# A nanobody against a Desulfobotulus glutaredoxin

The surface this nanobody covers on Desulfobotulus glutaredoxin combines a helical stretch, where leucines and isoleucine sit among glutamates, with neighbouring strands and loops. Everything said here about structure and binding comes from computed predictions, with nothing measured.

Target sequence: MKGTDQNKSDQNKSDTVTLYSLSTCSHCKSTKQLLNECSVAYSFTDVDMLDQEERALILKELRELNPRCSFPTIVINDRVIVGFRENEIREALGL

Starting nanobody: QVQLQESGGGLEQAGDSLRLSCAASGLTISLFSMGWFRQAPGKEREFVAYIDDKGNRKYYTNSVKGRFTISRDNAKNTVYLQMNSLKPEDTAVYYCARGTLLLGITTESSYKYWGQGTQVTVSS

In silico complex, binder last:
């Protein structure tokens, strides 16, 4: 869907998907695989690949969403899913 | 301590161009989406433009689409709003905001830190 002329539709209807991951984590790789296979547009941040200052900042902000600060953490709009919970991820995306 | 400081506002004529800057201190902005909002006198603050952390996704409110461009220079820890073909309706205080990890684009609650604003006035 192209919401080119509706300035408010992205807030309520568009899925914005971001994945916080570790580059070596198997559940994180499984999450990327699921999103890729379902042709879901997403961005990701491999937190272990950030420099020390950036990593500390992301972990601080991530802890507000996921107190365990564990990976993967998937953010779909304003919903947070912790871990590779395939059924929850599919449900949040309407798959 | 995160601070956002807008600059570049001023008095312009309709049809002119102006570039706003938003410099961040206290953290790098490279990990976060950024937004511009504006508040005209007597009105509620409204969304203007959004850019994601990598600069790949940009969104604009309809009234500025085609005239305004949001960009970022992560090395300078700065976000910009290039404002072309200014109209009197663009008169407002412009605020820069840093997004949270929650990804609402147009909603103020999706932004954690806000600048103090810079005034843009466009006369006909």

Numbering runs sequentially along each chain, without an antibody scheme. Residues belong to the binder unless marked as the target's. Each variant is built on and compared with the template, the best design so far. Substitutions come in pairs, so their individual effects are usually uncertain.

## The helical face and its margins

If L31A+Y59D goes ahead, the template is predicted to remain the better binder. L31, in CDR1, rests against target L50, E54 and I58, while Y59, in CDR2, has no steady contact. Alanine is probably too short to cover that largely hydrophobic patch, but the variant cannot be placed reliably on the target, and the new aspartate may also matter.

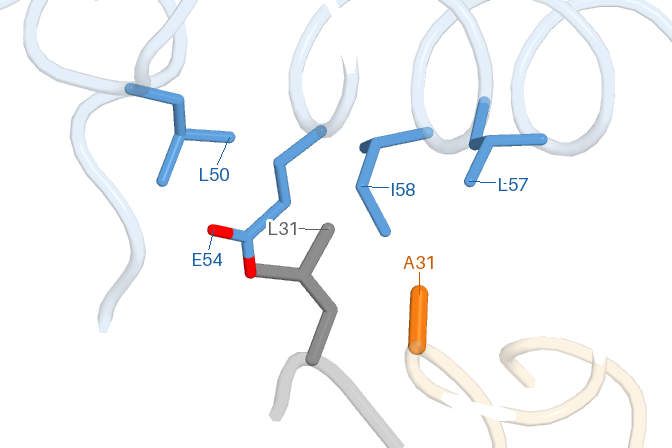
L31A beside target L50, E54, L57 and I58, with the old side chain gray, the new one orange and target residues blue. Only one of the repeated predictions is pictured each time, with dashes for its possible hydrogen bonds; some don't hold up in repeat predictions, and the text doesn't count them.

The T28S+L103D pair reduces predicted affinity. T28, in CDR1, only grazes target E54. L103, in CDR3, lies against target T16 and forms a backbone-to-backbone hydrogen bond with target N77. Aspartate could in principle keep that bond, but its charge is costly to bury. No dependable pose emerges to check this.

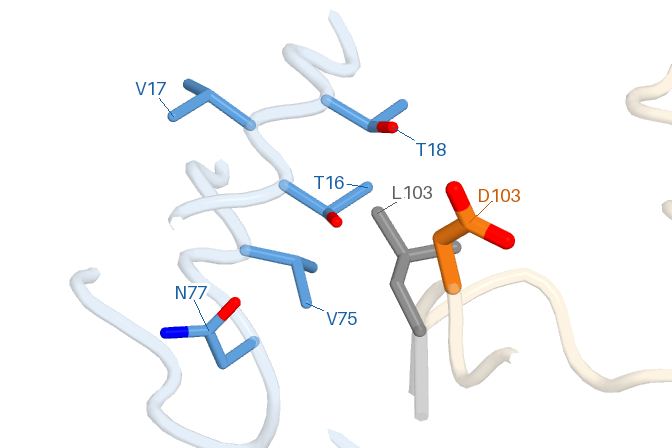
L103D overlaid on the template's pose, near target T16, T18, V75 and N77.

In the R98S+Y113F variant, the modelled hold on the target is weaker. Both positions are in CDR3: R98 forms a salt bridge with target E61, and Y113 has no stable contact. Serine has neither the charge nor the reach for that bridge, a plausible cause of the loss, although the variant's placement is uncertain.

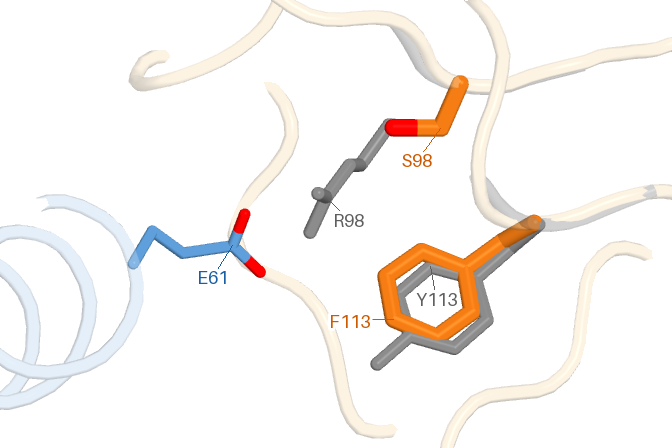
R98S+Y113F overlaid on the template's pose, with target E61.

Here T28P+L102N raises predicted binding greatly, and the variant becomes the template. The pose shifts, and P28 meets target L57 where threonine had brushed target E54. In CDR3, L102 lay against target L65 and D78; N102 instead packs against and hydrogen-bonds to target T18, with a backbone hydrogen bond to target Y20.

Nearby, L103 gives up target T16 and N77 and reaches target L65, while L101 and G104 gain backbone hydrogen bonds to target E61 and D78, respectively. Proline may steady CDR1, and asparagine's amide suits a polar strand, but the gain could come from the whole rearrangement.

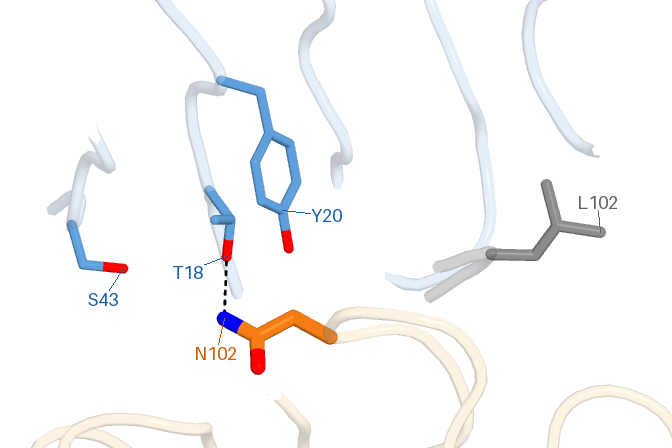
L102N near target T18, Y20 and S43, with the old binder laid onto the new pose.

## The target's loops and strands

If Y50E+Y113W goes ahead, the template is expected to bind far better than the variant. In the template's pose, Y50 of CDR2 leans on target T16 and Y113 skims target E61. Glutamate replaces a broad aromatic surface with a charge, and tryptophan needs extra room. Either could disturb the fit, and the model finds no convincing pose.

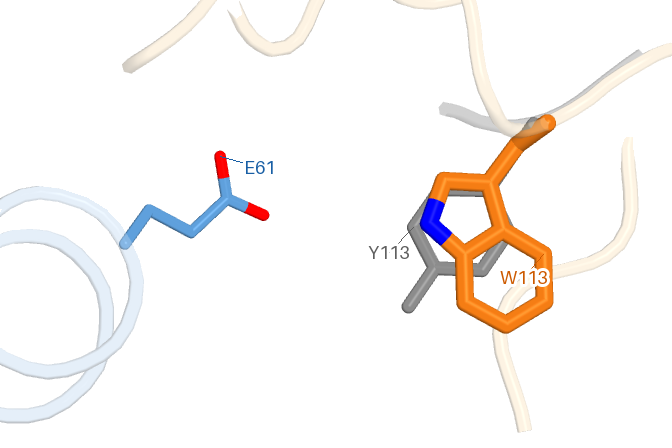
Y113W overlaid on the template's pose, next to target E61.

The T100S+I105V pair sharply reduces computed affinity. Each substitution removes just one carbon from CDR3. T100 packed against target L65, whereas S100 hardly reaches target E61; I105 packed against target N77, whereas V105 only brushes target T16 and D78. The hydrogen bonds from K54 to target F44 and from L101 to target E61 also disappear, suggesting that small losses of packing can loosen the wider interface.

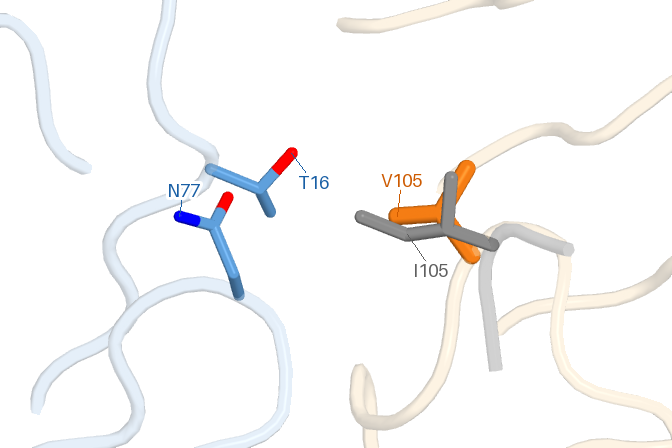
I105V with target T16 and N77.

In the Y50L+Y59L variant, the predicted hold is much weaker. Y50 covers target T16, and in this template Y59 hydrogen-bonds to the backbone of target S14. Leucine keeps hydrophobic character but lacks both the flat ring and the hydroxyl. Greasiness alone may not serve this polar loop, though no reliable pose shows what changes.

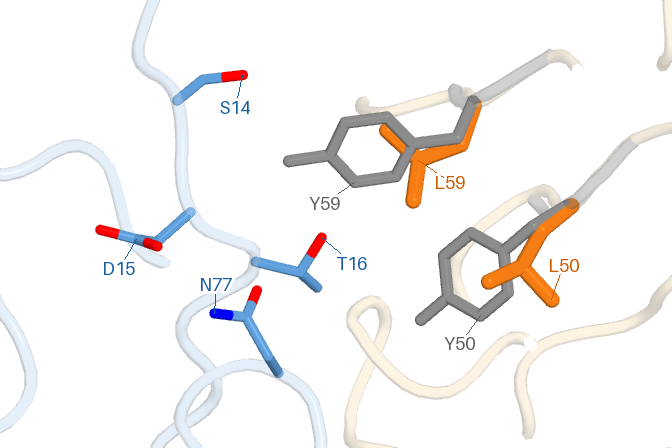
Y50L+Y59L overlaid on the template's pose, near target S14, D15, T16 and N77.

Here L31F+L103I lowers modelled binding steeply. F31 retains leucine's partners, target L50, E54 and I58. Position 103, however, exchanges target L65, V75 and D78 for target T16. R57 loses its packing on target T16, G104 its bond to target D78, and I105 its packing on target N77. The changes cluster around CDR3, hinting that isoleucine, branched close to the backbone, fits that loop poorly.

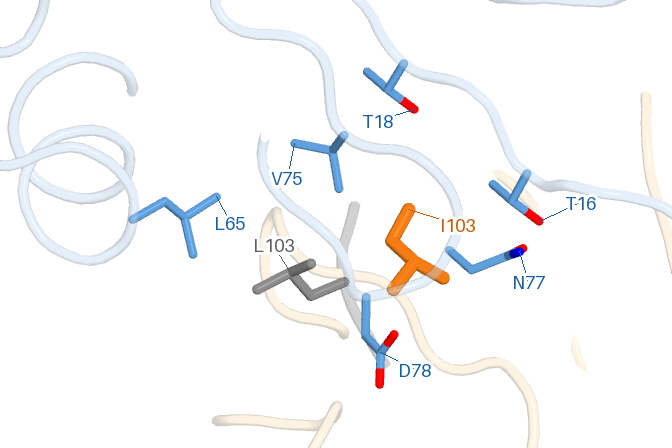
L103I among target T16, T18, L65, V75, N77 and D78.

If K54D+R57N goes ahead, the template is predicted to be the better binder by a wide margin. In CDR2, K54 hydrogen-bonds to target T45 and the backbone of target F44, while R57 touches target T16 and bonds to the backbone of target A41. Both replacements are shorter, and aspartate cannot donate a hydrogen bond as lysine does. They probably fail to span the gap, but the variant has no trustworthy pose.

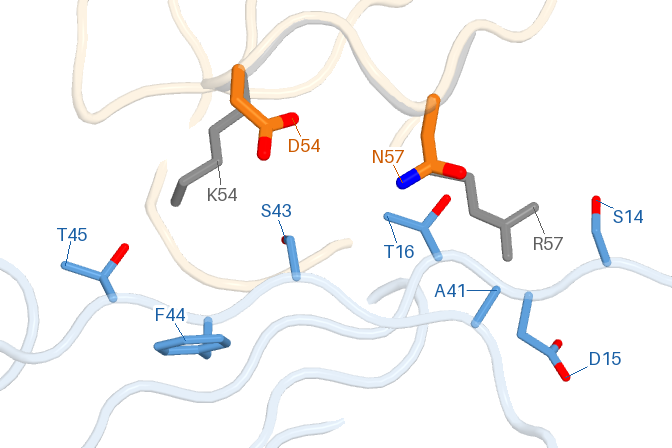
K54D+R57N overlaid on the template's pose, near target T16, A41, F44 and T45.

## The acidic rim and its neighbours

The S30R+G104R pair enhances predicted affinity, and this variant takes over as the template. S30, in CDR1, scarcely met target E54; R30 forms a salt bridge with it. G104 offered target D78 a backbone hydrogen bond; R104 forms a salt bridge with it and packs against target N77 and D78. Long, positive side chains plausibly suit both acidic sites.

The pose shifts again. F32 gains contact with target I58, D53 hydrogen-bonds to target S43, and N102 meets target L65. Meanwhile R57 leaves target T16, and L101 loses its bond to target E61 and its packing on target L65.

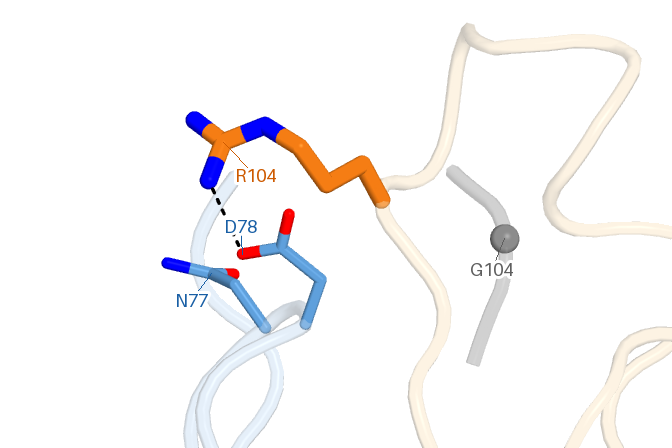
G104R beside target N77 and D78.

In the R30G+Y50T variant, the computed hold is weaker. Glycine gives up the salt bridge to target E54, threonine gives up the packing on target T16, and neither finds a lasting partner. D53, R57 and I105 also lose contacts with target S43, K13 and S14, respectively. This fits a useful role for R30, for Y50, or for both.

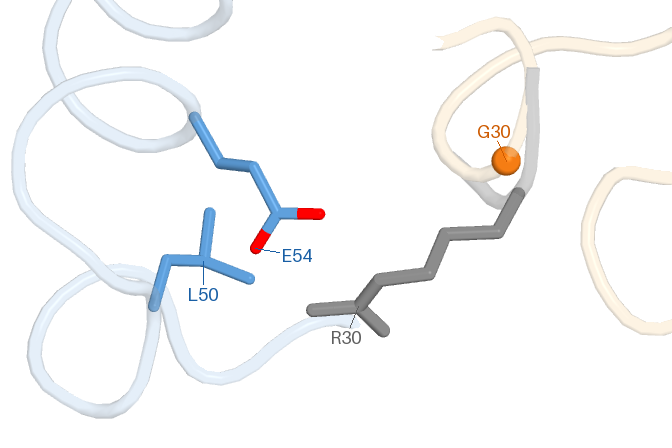
R30G near target L50 and E54.

Here K54V+Y113I lowers predicted binding. K54 hydrogen-bonded to target S43 and the backbone of target F44, which valine's side chain cannot do, and I113 loses tyrosine's faint touch on target E61. L31, F32 and D53 lose contacts too, and K65 comes close to target K13, a like charge. Together with the K54D variant, this suggests that position 54 benefits from a long hydrogen-bond donor.

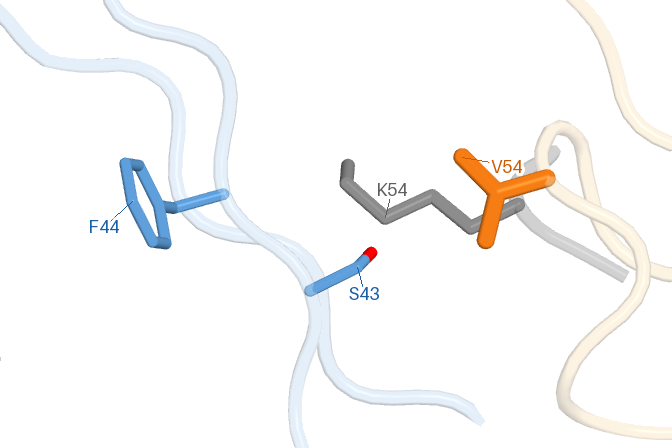
K54V next to target S43 and F44.

## The strand beside CDR2 and the tip of CDR3

If L31I+D53V goes ahead, the template is expected to be roughly matched as a binder, so it stays. I31 keeps target E54 and I58 but lets go of target L50. V53 drops aspartate's hydrogen bond to target S43 and only grazes target T45. F32 also leaves target L57, and I105 leaves target S14. These contacts appear dispensable here, unless hidden gains offset their loss.

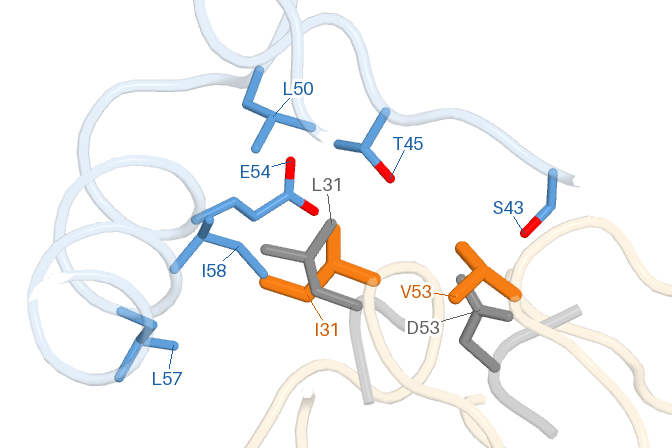
L31I+D53V with target S43, T45, L50, E54, L57 and I58.

The D53E+R104A pair greatly reduces modelled affinity. Glutamate lengthens the side chain that bonded to target S43, and alanine removes both the salt bridge to target D78 and the arm that lay across target N77. The pose becomes uncertain. Since position 53 accepted valine, R104A is the likelier cause, although a misplaced glutamate charge could also hurt.

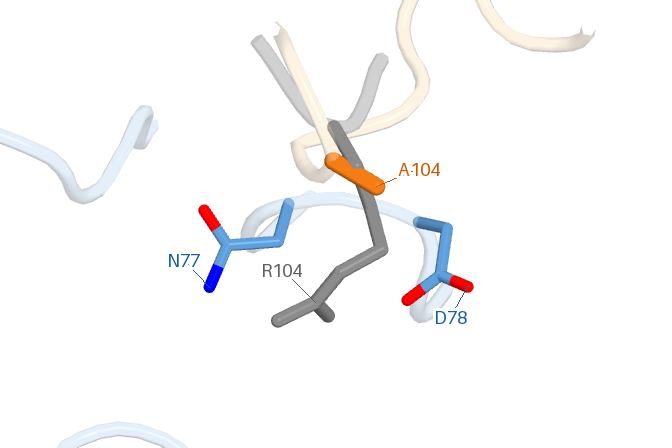
R104A overlaid on the template's pose, beside target N77 and D78.

In the P28R+N102M variant, the predicted hold is essentially unchanged, and the template is kept. R28 trades proline's packing on target L57 for a salt bridge to target E54, against which R30 now also packs. M102 retains the contacts asparagine has in this template, target L65 and D78, and adds target V75. More contacts need not mean better binding: target E54 already has an arginine partner, so another may add little.

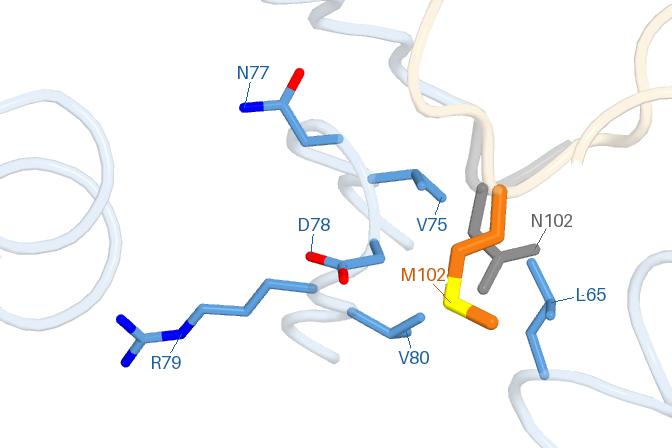
N102M among target L65, V75, N77 and D78.

Here D53M+T100S raises predicted binding, making this variant the template. M53 packs against target S43 in place of aspartate's hydrogen bond, while position 100 has no steady contact before or after. P28 moves from target L57 to target E54, and K54 loses its bond to the backbone of target F44.

Methionine may cover the strand without the cost of stripping water from a charge, though an indirect effect of serine remains possible. T100S also appeared in a much poorer variant, but with another partner and in a pose where T100 touched the target.

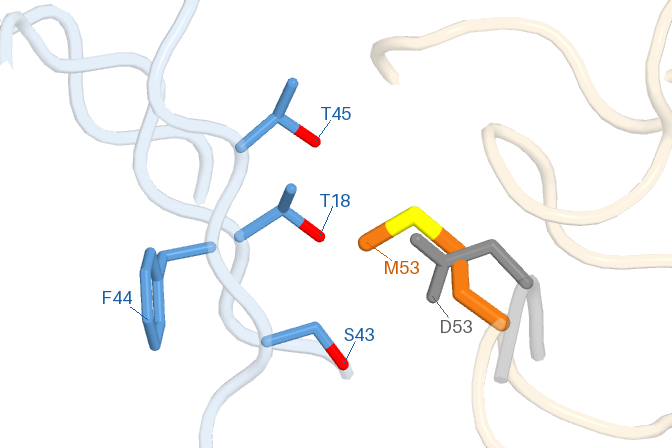
D53M near target T18, S43, F44 and T45.

If L101Y+L103S goes ahead, the template is predicted to remain far the better binder. L101 nestles among target Y20, E61, L62 and L65, and L103 makes backbone hydrogen bonds with target T16 and N77. Tyrosine may be too large for the former site, and serine may support the loop less well than leucine. With no credible pose, both explanations remain tentative.

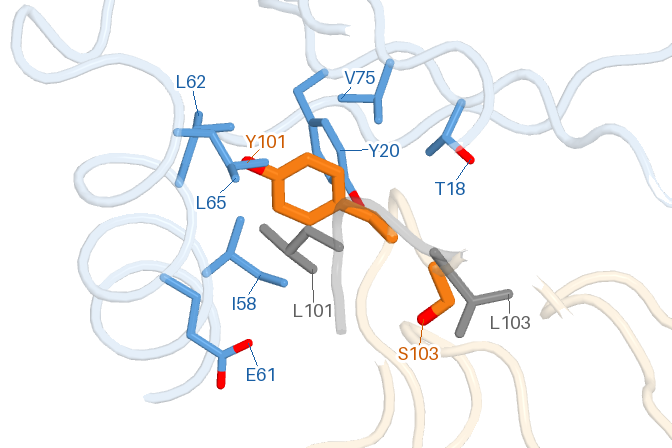
L101Y+L103S overlaid on the template's pose, near target T18, Y20, E61, L62, L65 and V75.

## What this surface asks of a binder

The best design overall carries T28P+S30R+D53M+T100S+L102N+G104R. It has a confidently modelled interface and is predicted to bind far better than the starting nanobody.

Final nanobody: QVQLQESGGGLEQAGDSLRLSCAASGLPIRLFSMGWFRQAPGKEREFVAYIDMKGNRKYYTNSVKGRFTISRDNAKNTVYLQMNSLKPEDTAVYYCARGSLNLRITTESSYKYWGQGTQVTVSS

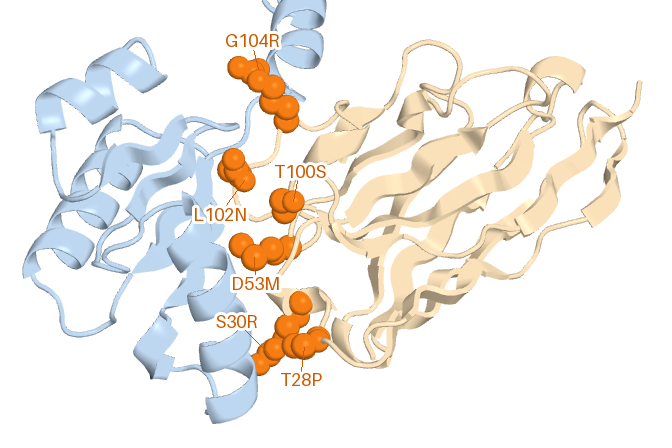
The final complex, with the target pale blue, the binder pale orange and side chains that differ from the start as orange spheres.

The predictions favor hydrophobic packing along the target's helical face, bordered by positive charges. Position 31 suits leucine or isoleucine against target I58, with F32 alongside on target L57 and I58 and L101 between target Y20 and L65. Long basic side chains meet the acids: R30 at target E54, R98 at target E61, K112 at target E61 and E64, and R104 at target D78.

Around the target's loops and strands, the predictions favor keeping L103 with its backbone bonds, I105 and Y50 against target T16, Y59 by target S14, and the long donors K54 and R57. Methionine suits position 53 over target S43. Positions 28 and 102 allow some latitude, with arginine and methionine together doing about as well as proline and asparagine.

The predictions argue against shortening the basic side chains, replacing the CDR2 tyrosines or introducing acidic residues. Even conservative swaps at positions 103 and 105 deserve caution, bearing in mind that each was tested alongside another substitution.